Designing a minibinder against an archaeal ribonuclease P protein

A phenylalanine on a short helical stretch, with an arginine next to it in sequence, marked this site on ribonuclease P protein component 4 from Archaea. The binder was a helical protein of 82 residues.

Target sequence: MDIAAERIDRLHDLARAAAADGEDERAKHYVRLARRVAERNRLSLPRTFKRFTCDACDAYLRPGVNARVRLQDGHVVITCDCGHHARYPYE

Starting binder: DDELKKLRKKQAKKKINRKMRKALRKIKRRRRSKKYSADDDADLWDEAFDIIIELAREFKKTFDDDDLNEVFDEFFKEFQKD

The predicted pose of the binder on its target:
């Protein structure tokens, strides 16, 4: 049983719940904590966490709410309300 | 030749909408079939992202980006509904 990985998953859940309640700064706090736990334990963050958190401002992303999903130049682009773009190739 | 392109695009629009509705029904069944949890919701979001990628790959030669973005806007609008 990996306690650090369980903490990251729990912090991910807390971030999502805070974002769903409109508590954006609390969601960012949980995202930052999860990243620190991963760094301290030399763990990779789960793919879902990486896809749905902003690398620039640490917001928890909810497409259609505080983020947009668009296609541009052969990529799926997730744009955070802060202006950061994350690009994923689909070609 | 413009009329043939319009017909193919209309048929493709029906096909992509059918695929999206089918995927949304599957997601909503999974959401209803067990107690809601943050872990389950995260899995559904990854599935939604993968569906968007698959649809983009399938329809990129038929639709430009603006057409696909309209379809994807409707998808996420429905995905966010309870």
């Amino acid at each position: 049983m990996d306690i650090a990985a369980e903490r990251i998953d729990r912090l991910h859940d807390l971030a999502r719940a805070a974002a769903a309640d409109g508590e954006d700064e609390r969601a960012k706090h949980y995202v930052r904590l999860a990243r620190r736990v991963a760094e301290r334990n030399r763990l990779s963050l789960p793919r879902t966490f990486k896809r749905f958190t902003c690398d620039a401002c640490d917001a928890y992303l909810r497409p259609g709410v505080n983020a947009r999903v668009r296609l541009q130049d052969g990529h799926v682009v997730i744009t955070c309300d802060c202006g950061h773009h994350a690009r994923y190739p689909y070609e | 030749d413009d009329e043939l392109k319009k017909l193919r695009k209309k048929q493709a629009k029906k096909k992509i909408n059918r695929k999206m509705r089918k995927a949304l029904r599957k997601i909503k069944r999974r959401r209803r079939s067990k107690k809601y949890s943050a872990d389950d919701d995260a899995d559904l979001w990854d599935e939604a992202f993968d569906i968007i990628i698959e649809l983009a790959r399938e329809f990129k030669k038929t639709f430009d980006d603006d057409d696909l973005n309209e379809v994807f806007d409707e998808f996420f609008k429905e995905f966010q509904k309870d």

All structures and shifts in binding described here were computed, and none was checked by measurement. Every change was made in the binder, on the running best.

1. A38Y replaced an alanine in the binder's second helix that rested against target D13. The variant was predicted to bind about as well as the starting design, which stayed the running best. The tyrosine lay against target R16 and A17 instead, apparently an even trade.

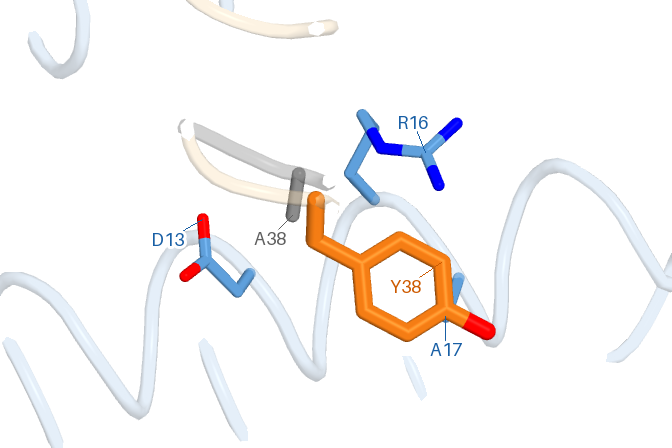
A38Y near target D13, R16 and A17, with the old side chain gray, the new one orange and target residues blue. Dashes in these pictures mark polar contacts in a single prediction; the text goes by what most predictions agree on, which may be fewer bonds.

2. A38D/D46S/A56R altered three positions. Binder A38 had touched target D13, and A56 target L71 and Y90, while D46 had formed salt bridges with target R47 and R51 and a hydrogen bond to T48. Predicted affinity fell steeply. The binder could not be placed reliably. Removing the acid at 46 may have contributed, but the changes were not tested separately.

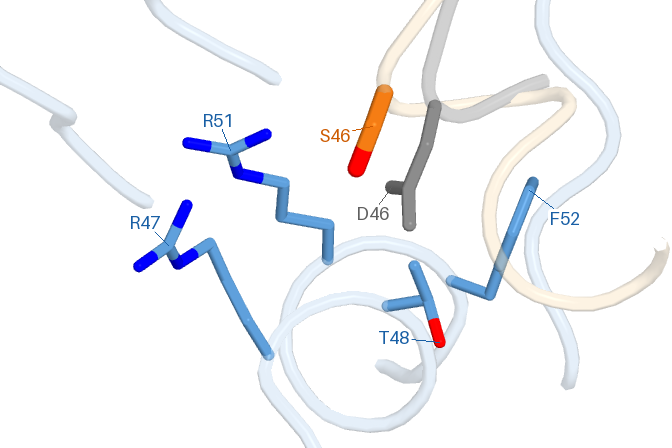
D46S with target R47, T48, R51 and F52.

3. D46L put leucine in place of that same aspartate, the partner of target R47, T48 and R51. The modelled interaction was weaker than that of the running best. Again no dependable pose emerged. Leucine can neither pair with arginine nor hydrogen-bond through its side chain, which probably explains the loss.

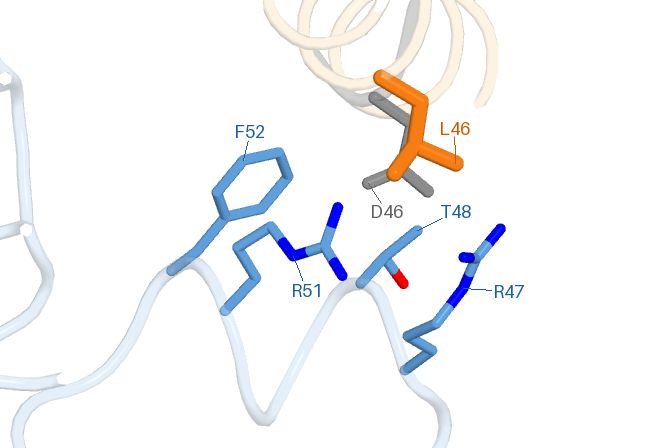
D46L with target R47, T48, R51 and F52.

4. A38L/D39N/L68W changed two binder residues beside target D13, one of them a like charge, and a leucine lying on target L71. The prediction was no change in binding. Binder L38 and W68 kept their predecessors' partners, and N39 only grazed target D9 and D13. Together, added bulk and removal of the like charge seemed to offer little.

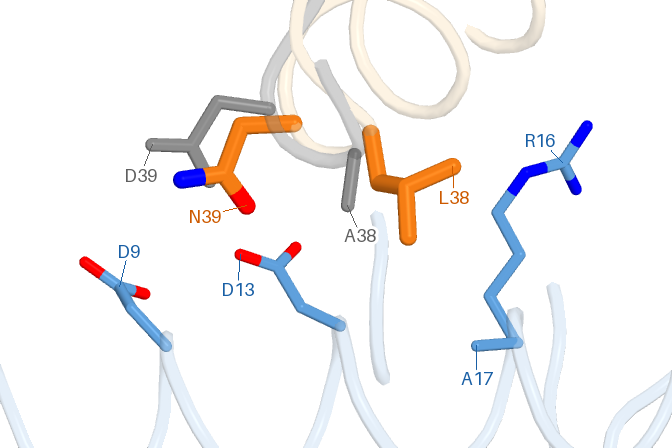
A38L and D39N near target D9, D13, R16 and A17.

5. W45Q replaced a tryptophan in the second helix that sat against target F52, R62 and P63. Predicted affinity rose far above the running best, and the change was carried forward. Glutamine still touched target F52 and P63, and added hydrogen bonds to R16 and the backbone of L61. Its slim amide probably satisfied polar groups that the bulky ring could not.

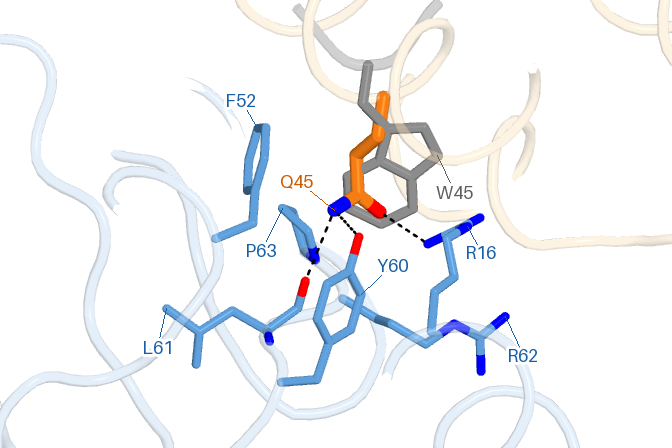
W45Q among target R16, F52, L61, R62 and P63.

6. A38V/K60R/F79S involved only light contacts: binder A38 with target D13, K60 with Y90 and E91, and F79 with R16. Computed affinity dropped sharply. The new residues made faint contact at most, and binder Q45 lost its hydrogen bond to target R16. That indirect effect may have mattered, though its source was unclear.

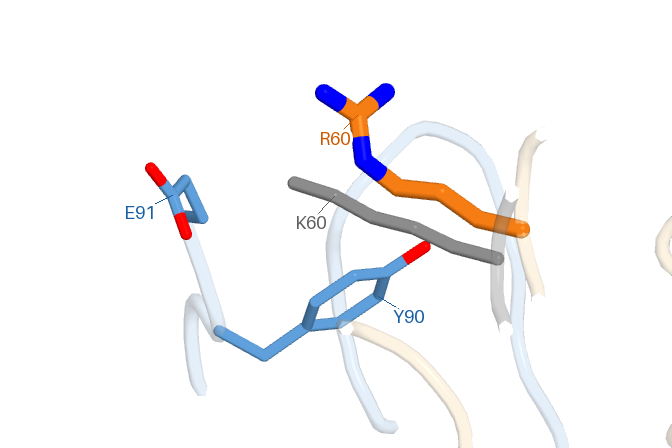
K60R beside target Y90 and E91.

7. D41V/L68R/F79Y changed binder D41, which formed a salt bridge with target R16, along with L68 on target L71 and F79 at the edge of R16. The variant was expected to bind much less avidly than the running best. Binder R68 gained a hydrogen bond to target Y90, but V41 only brushed D13 and R16, and Y79 made no lasting contact. Target R16 lost both the salt bridge and its hydrogen bond from binder Q45, a plausible cause.

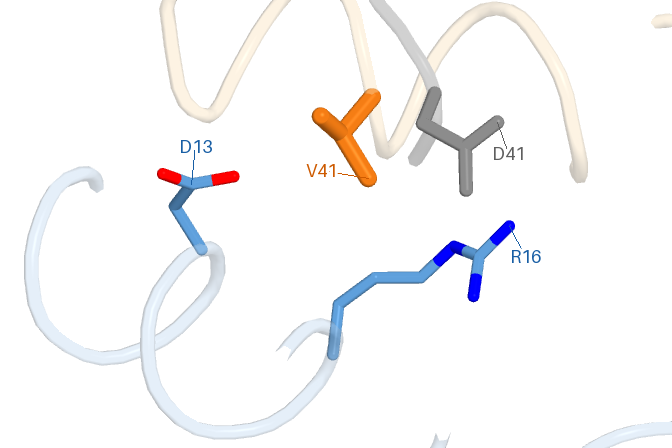
D41V beside target D13 and R16.

8. D39K/Q45F/D73W replaced binder D39 beside target D13, Q45 with its hydrogen bonds to target R16 and L61, and binder D73, which paired with target R70. The modelled interaction was far weaker. Binder K39 made a backbone hydrogen bond with target D13, but F45 touched only F52, and W73 had no steady partner. Losing the polar links at 45 and 73 probably hurt, in unknown shares.

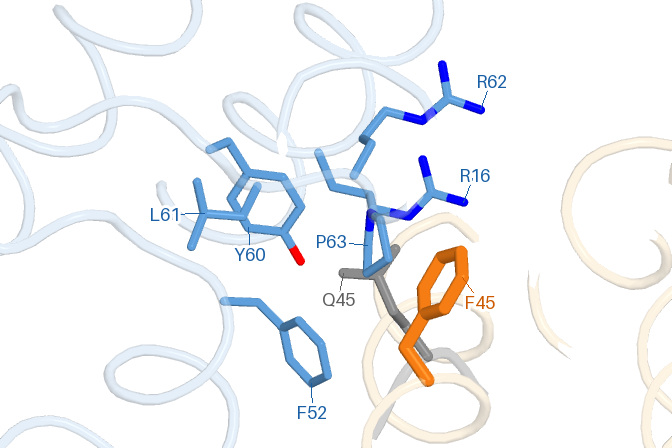
Q45F among target R16, F52, L61 and P63.

9. D46E lengthened the acid that paired with target R47 and R51 and lay against T48 and F52. Binding was predicted to hold level, and the change was not kept. Glutamate retained target R51 and F52, while binder D50 lost its salt bridges. Compared with leucine, this suggested that an acid mattered more here than its exact partners.

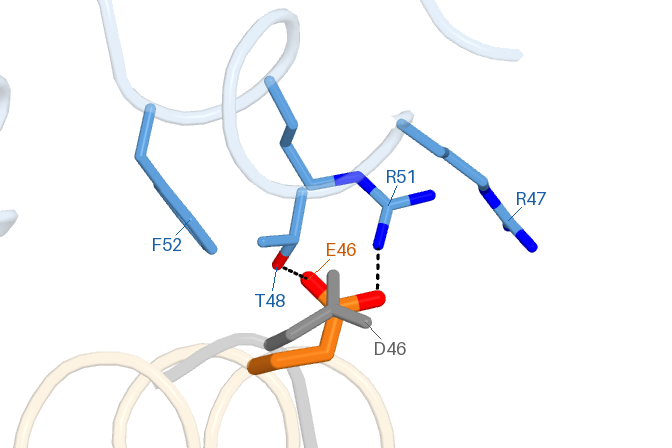
D46E with target R47, T48, R51 and F52.

10. Q45R exchanged the glutamine that hydrogen-bonded to target R16 and L61 and touched F52 and P63. Predicted affinity sank below the running best. Arginine lay against target T48, F52 and Y60 without either hydrogen bond. Like tryptophan and phenylalanine, it seemed unable to reproduce the amide's fit, and its charge was probably unwelcome near target R16.

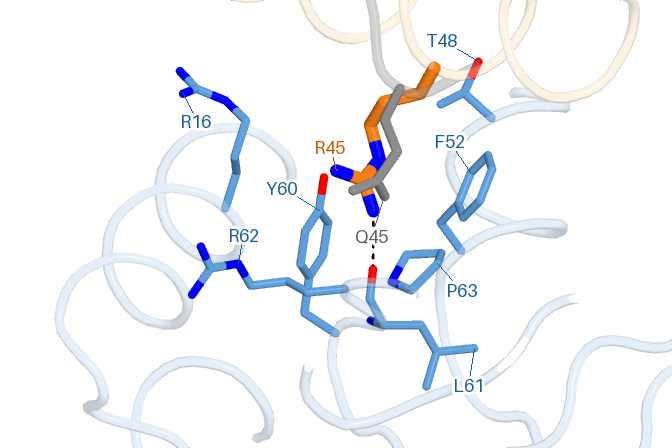
Q45R among target R16, T48, F52, Y60 and L61.

11. D46E/N69D/Q80E revisited the acid facing target R47 and R51 and changed two amides in the third helix. Binder N69 had touched target R70 and hydrogen-bonded to the L71 backbone, while Q80 had touched V65 and hydrogen-bonded to R62 and the P63 backbone. Computed affinity increased, and all three changes were kept. Binder E46 paired with target R47, D69 with R70, and E80 with R16 and R62, although binder D41 lost its salt bridge. Since D46E alone had been neutral, the new charges at 69 and 80 were the likelier source, but neither was isolated.

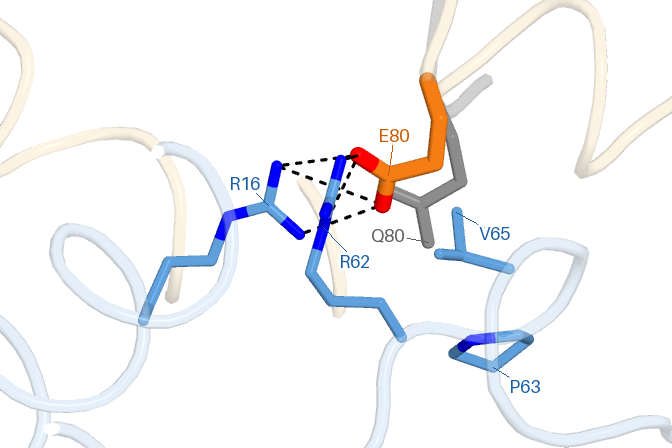
Q80E with target R16, R62, P63 and V65.

12. F49L/R57I/F79H altered binder F49, nestled among target R51, F52, V69, V76 and I78, together with R57, which hydrogen-bonded to the backbone of target Y90, and F79, which skimmed R16. The variant was predicted to bind far less avidly. It had no trustworthy pose. Shrinking the well-surrounded ring at 49 was one possible cause, and losing the arginine another.

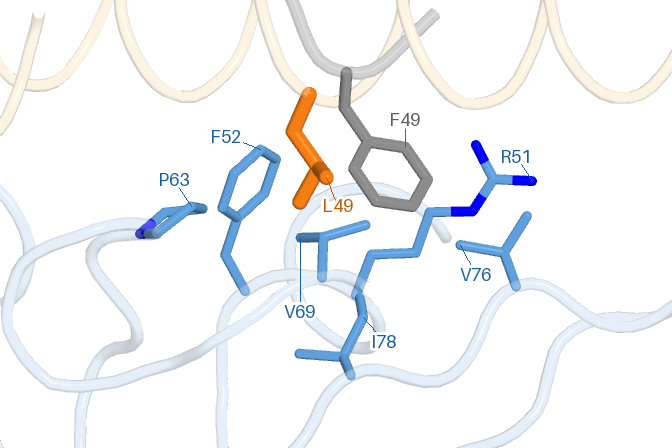
F49L among target R51, F52, V69, V76 and I78.

13. F72R replaced a third-helix phenylalanine lying on target V69 and L71. The modelled interaction was stronger, and this variant became the running best. Arginine touched only target L71, and binder E46 lost its salt bridge to target R47. These contacts did not explain the gain.

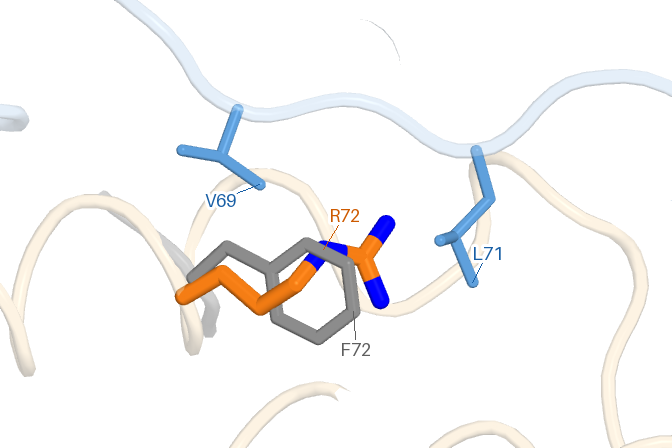
F72R beside target V69 and L71.

14. D39E/D50T/D65E changed three binder aspartates. D39 sat against target D13, and D50 grazed target R51. D65, in a loop, touched target L71 and Q72 and hydrogen-bonded to the backbone of target D73. The prediction was a large loss. No reliable pose was found, leaving the cause uncertain, though a longer side chain at 65 might have upset the backbone bond.

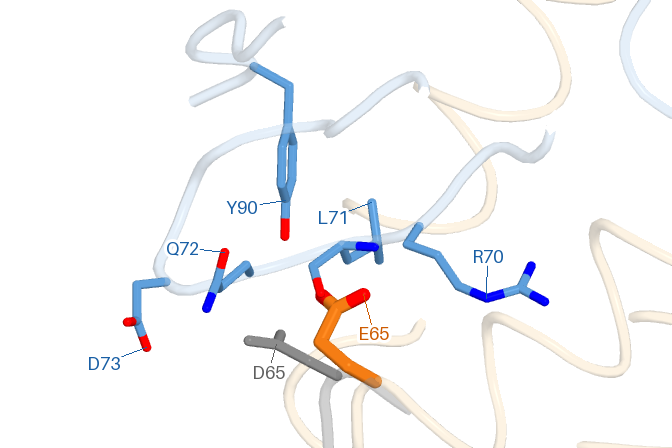
D65E, with the variant laid onto the earlier design's pose, near target L71, Q72 and D73.

15. A42I enlarged a second-helix alanine that rested on target H12. Predicted affinity fell far below the running best. Isoleucine touched target H12 and R16, and neighbouring binder residues gained contacts, so the contacts alone did not account for the loss. The branched side chain may have crowded a close approach between helices.

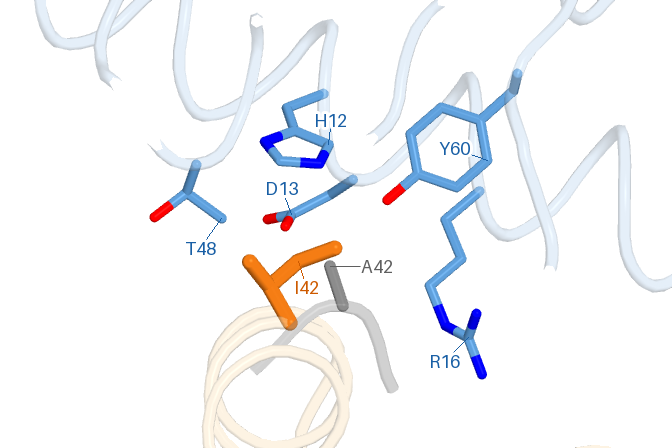
A42I near target H12, D13 and R16.

16. K81S replaced a lysine near the binder's end that had no consistent contact with the target. Computed affinity held, and the change was not kept. Serine had no partner either, as suited a position outside the interface.

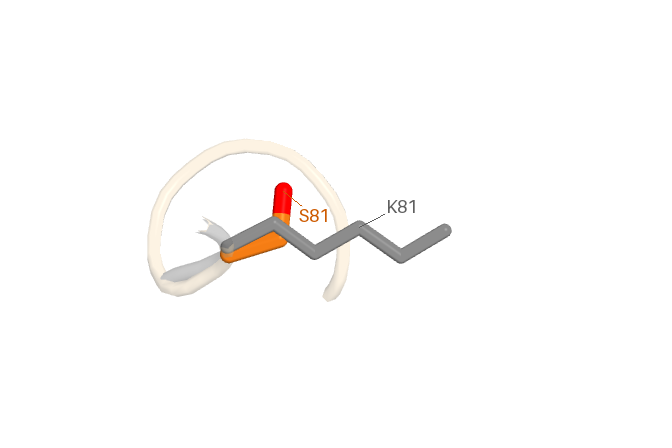
K81S, with no target residue close enough to be drawn.

The best design overall was variant 13, carrying W45Q/D46E/N69D/F72R/Q80E. It had a confidently modelled interface and was predicted to bind far better than the start.

Final binder: DDELKKLRKKQAKKKINRKMRKALRKIKRRRRSKKYSADDDADLQEEAFDIIIELAREFKKTFDDDDLDEVRDEFFKEFEKD

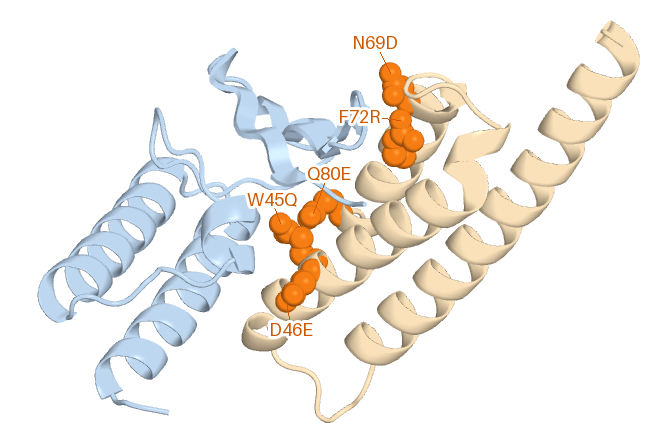
The final complex, with the target pale blue, the binder pale orange and side chains that differ from the start as orange spheres.

For this target, the predictions favored a nonpolar core bordered by polar partners for its arginines. The clearest preference was glutamine at binder 45, reaching target R16 and the L61 backbone. Binder 46 favored an acid of either length, although its salt bridges were absent from the final model. Acids at 69 and 80, facing target R70, R16 and R62, were favored as part of a set, and arginine beat phenylalanine at 72 for unclear reasons.

Binder F49, I53, A56 and F76 supplied the core against target F52, P63, V69, L71, V76, I78 and Y90, while binder R57 and D65 held the target's backbone. None of these was tested alone. Larger residues at binder 38 and serine at 81 brought no predicted benefit. The predictions argued against bulk at binder 42, aromatic or positive side chains at 45, and a nonpolar residue at 46.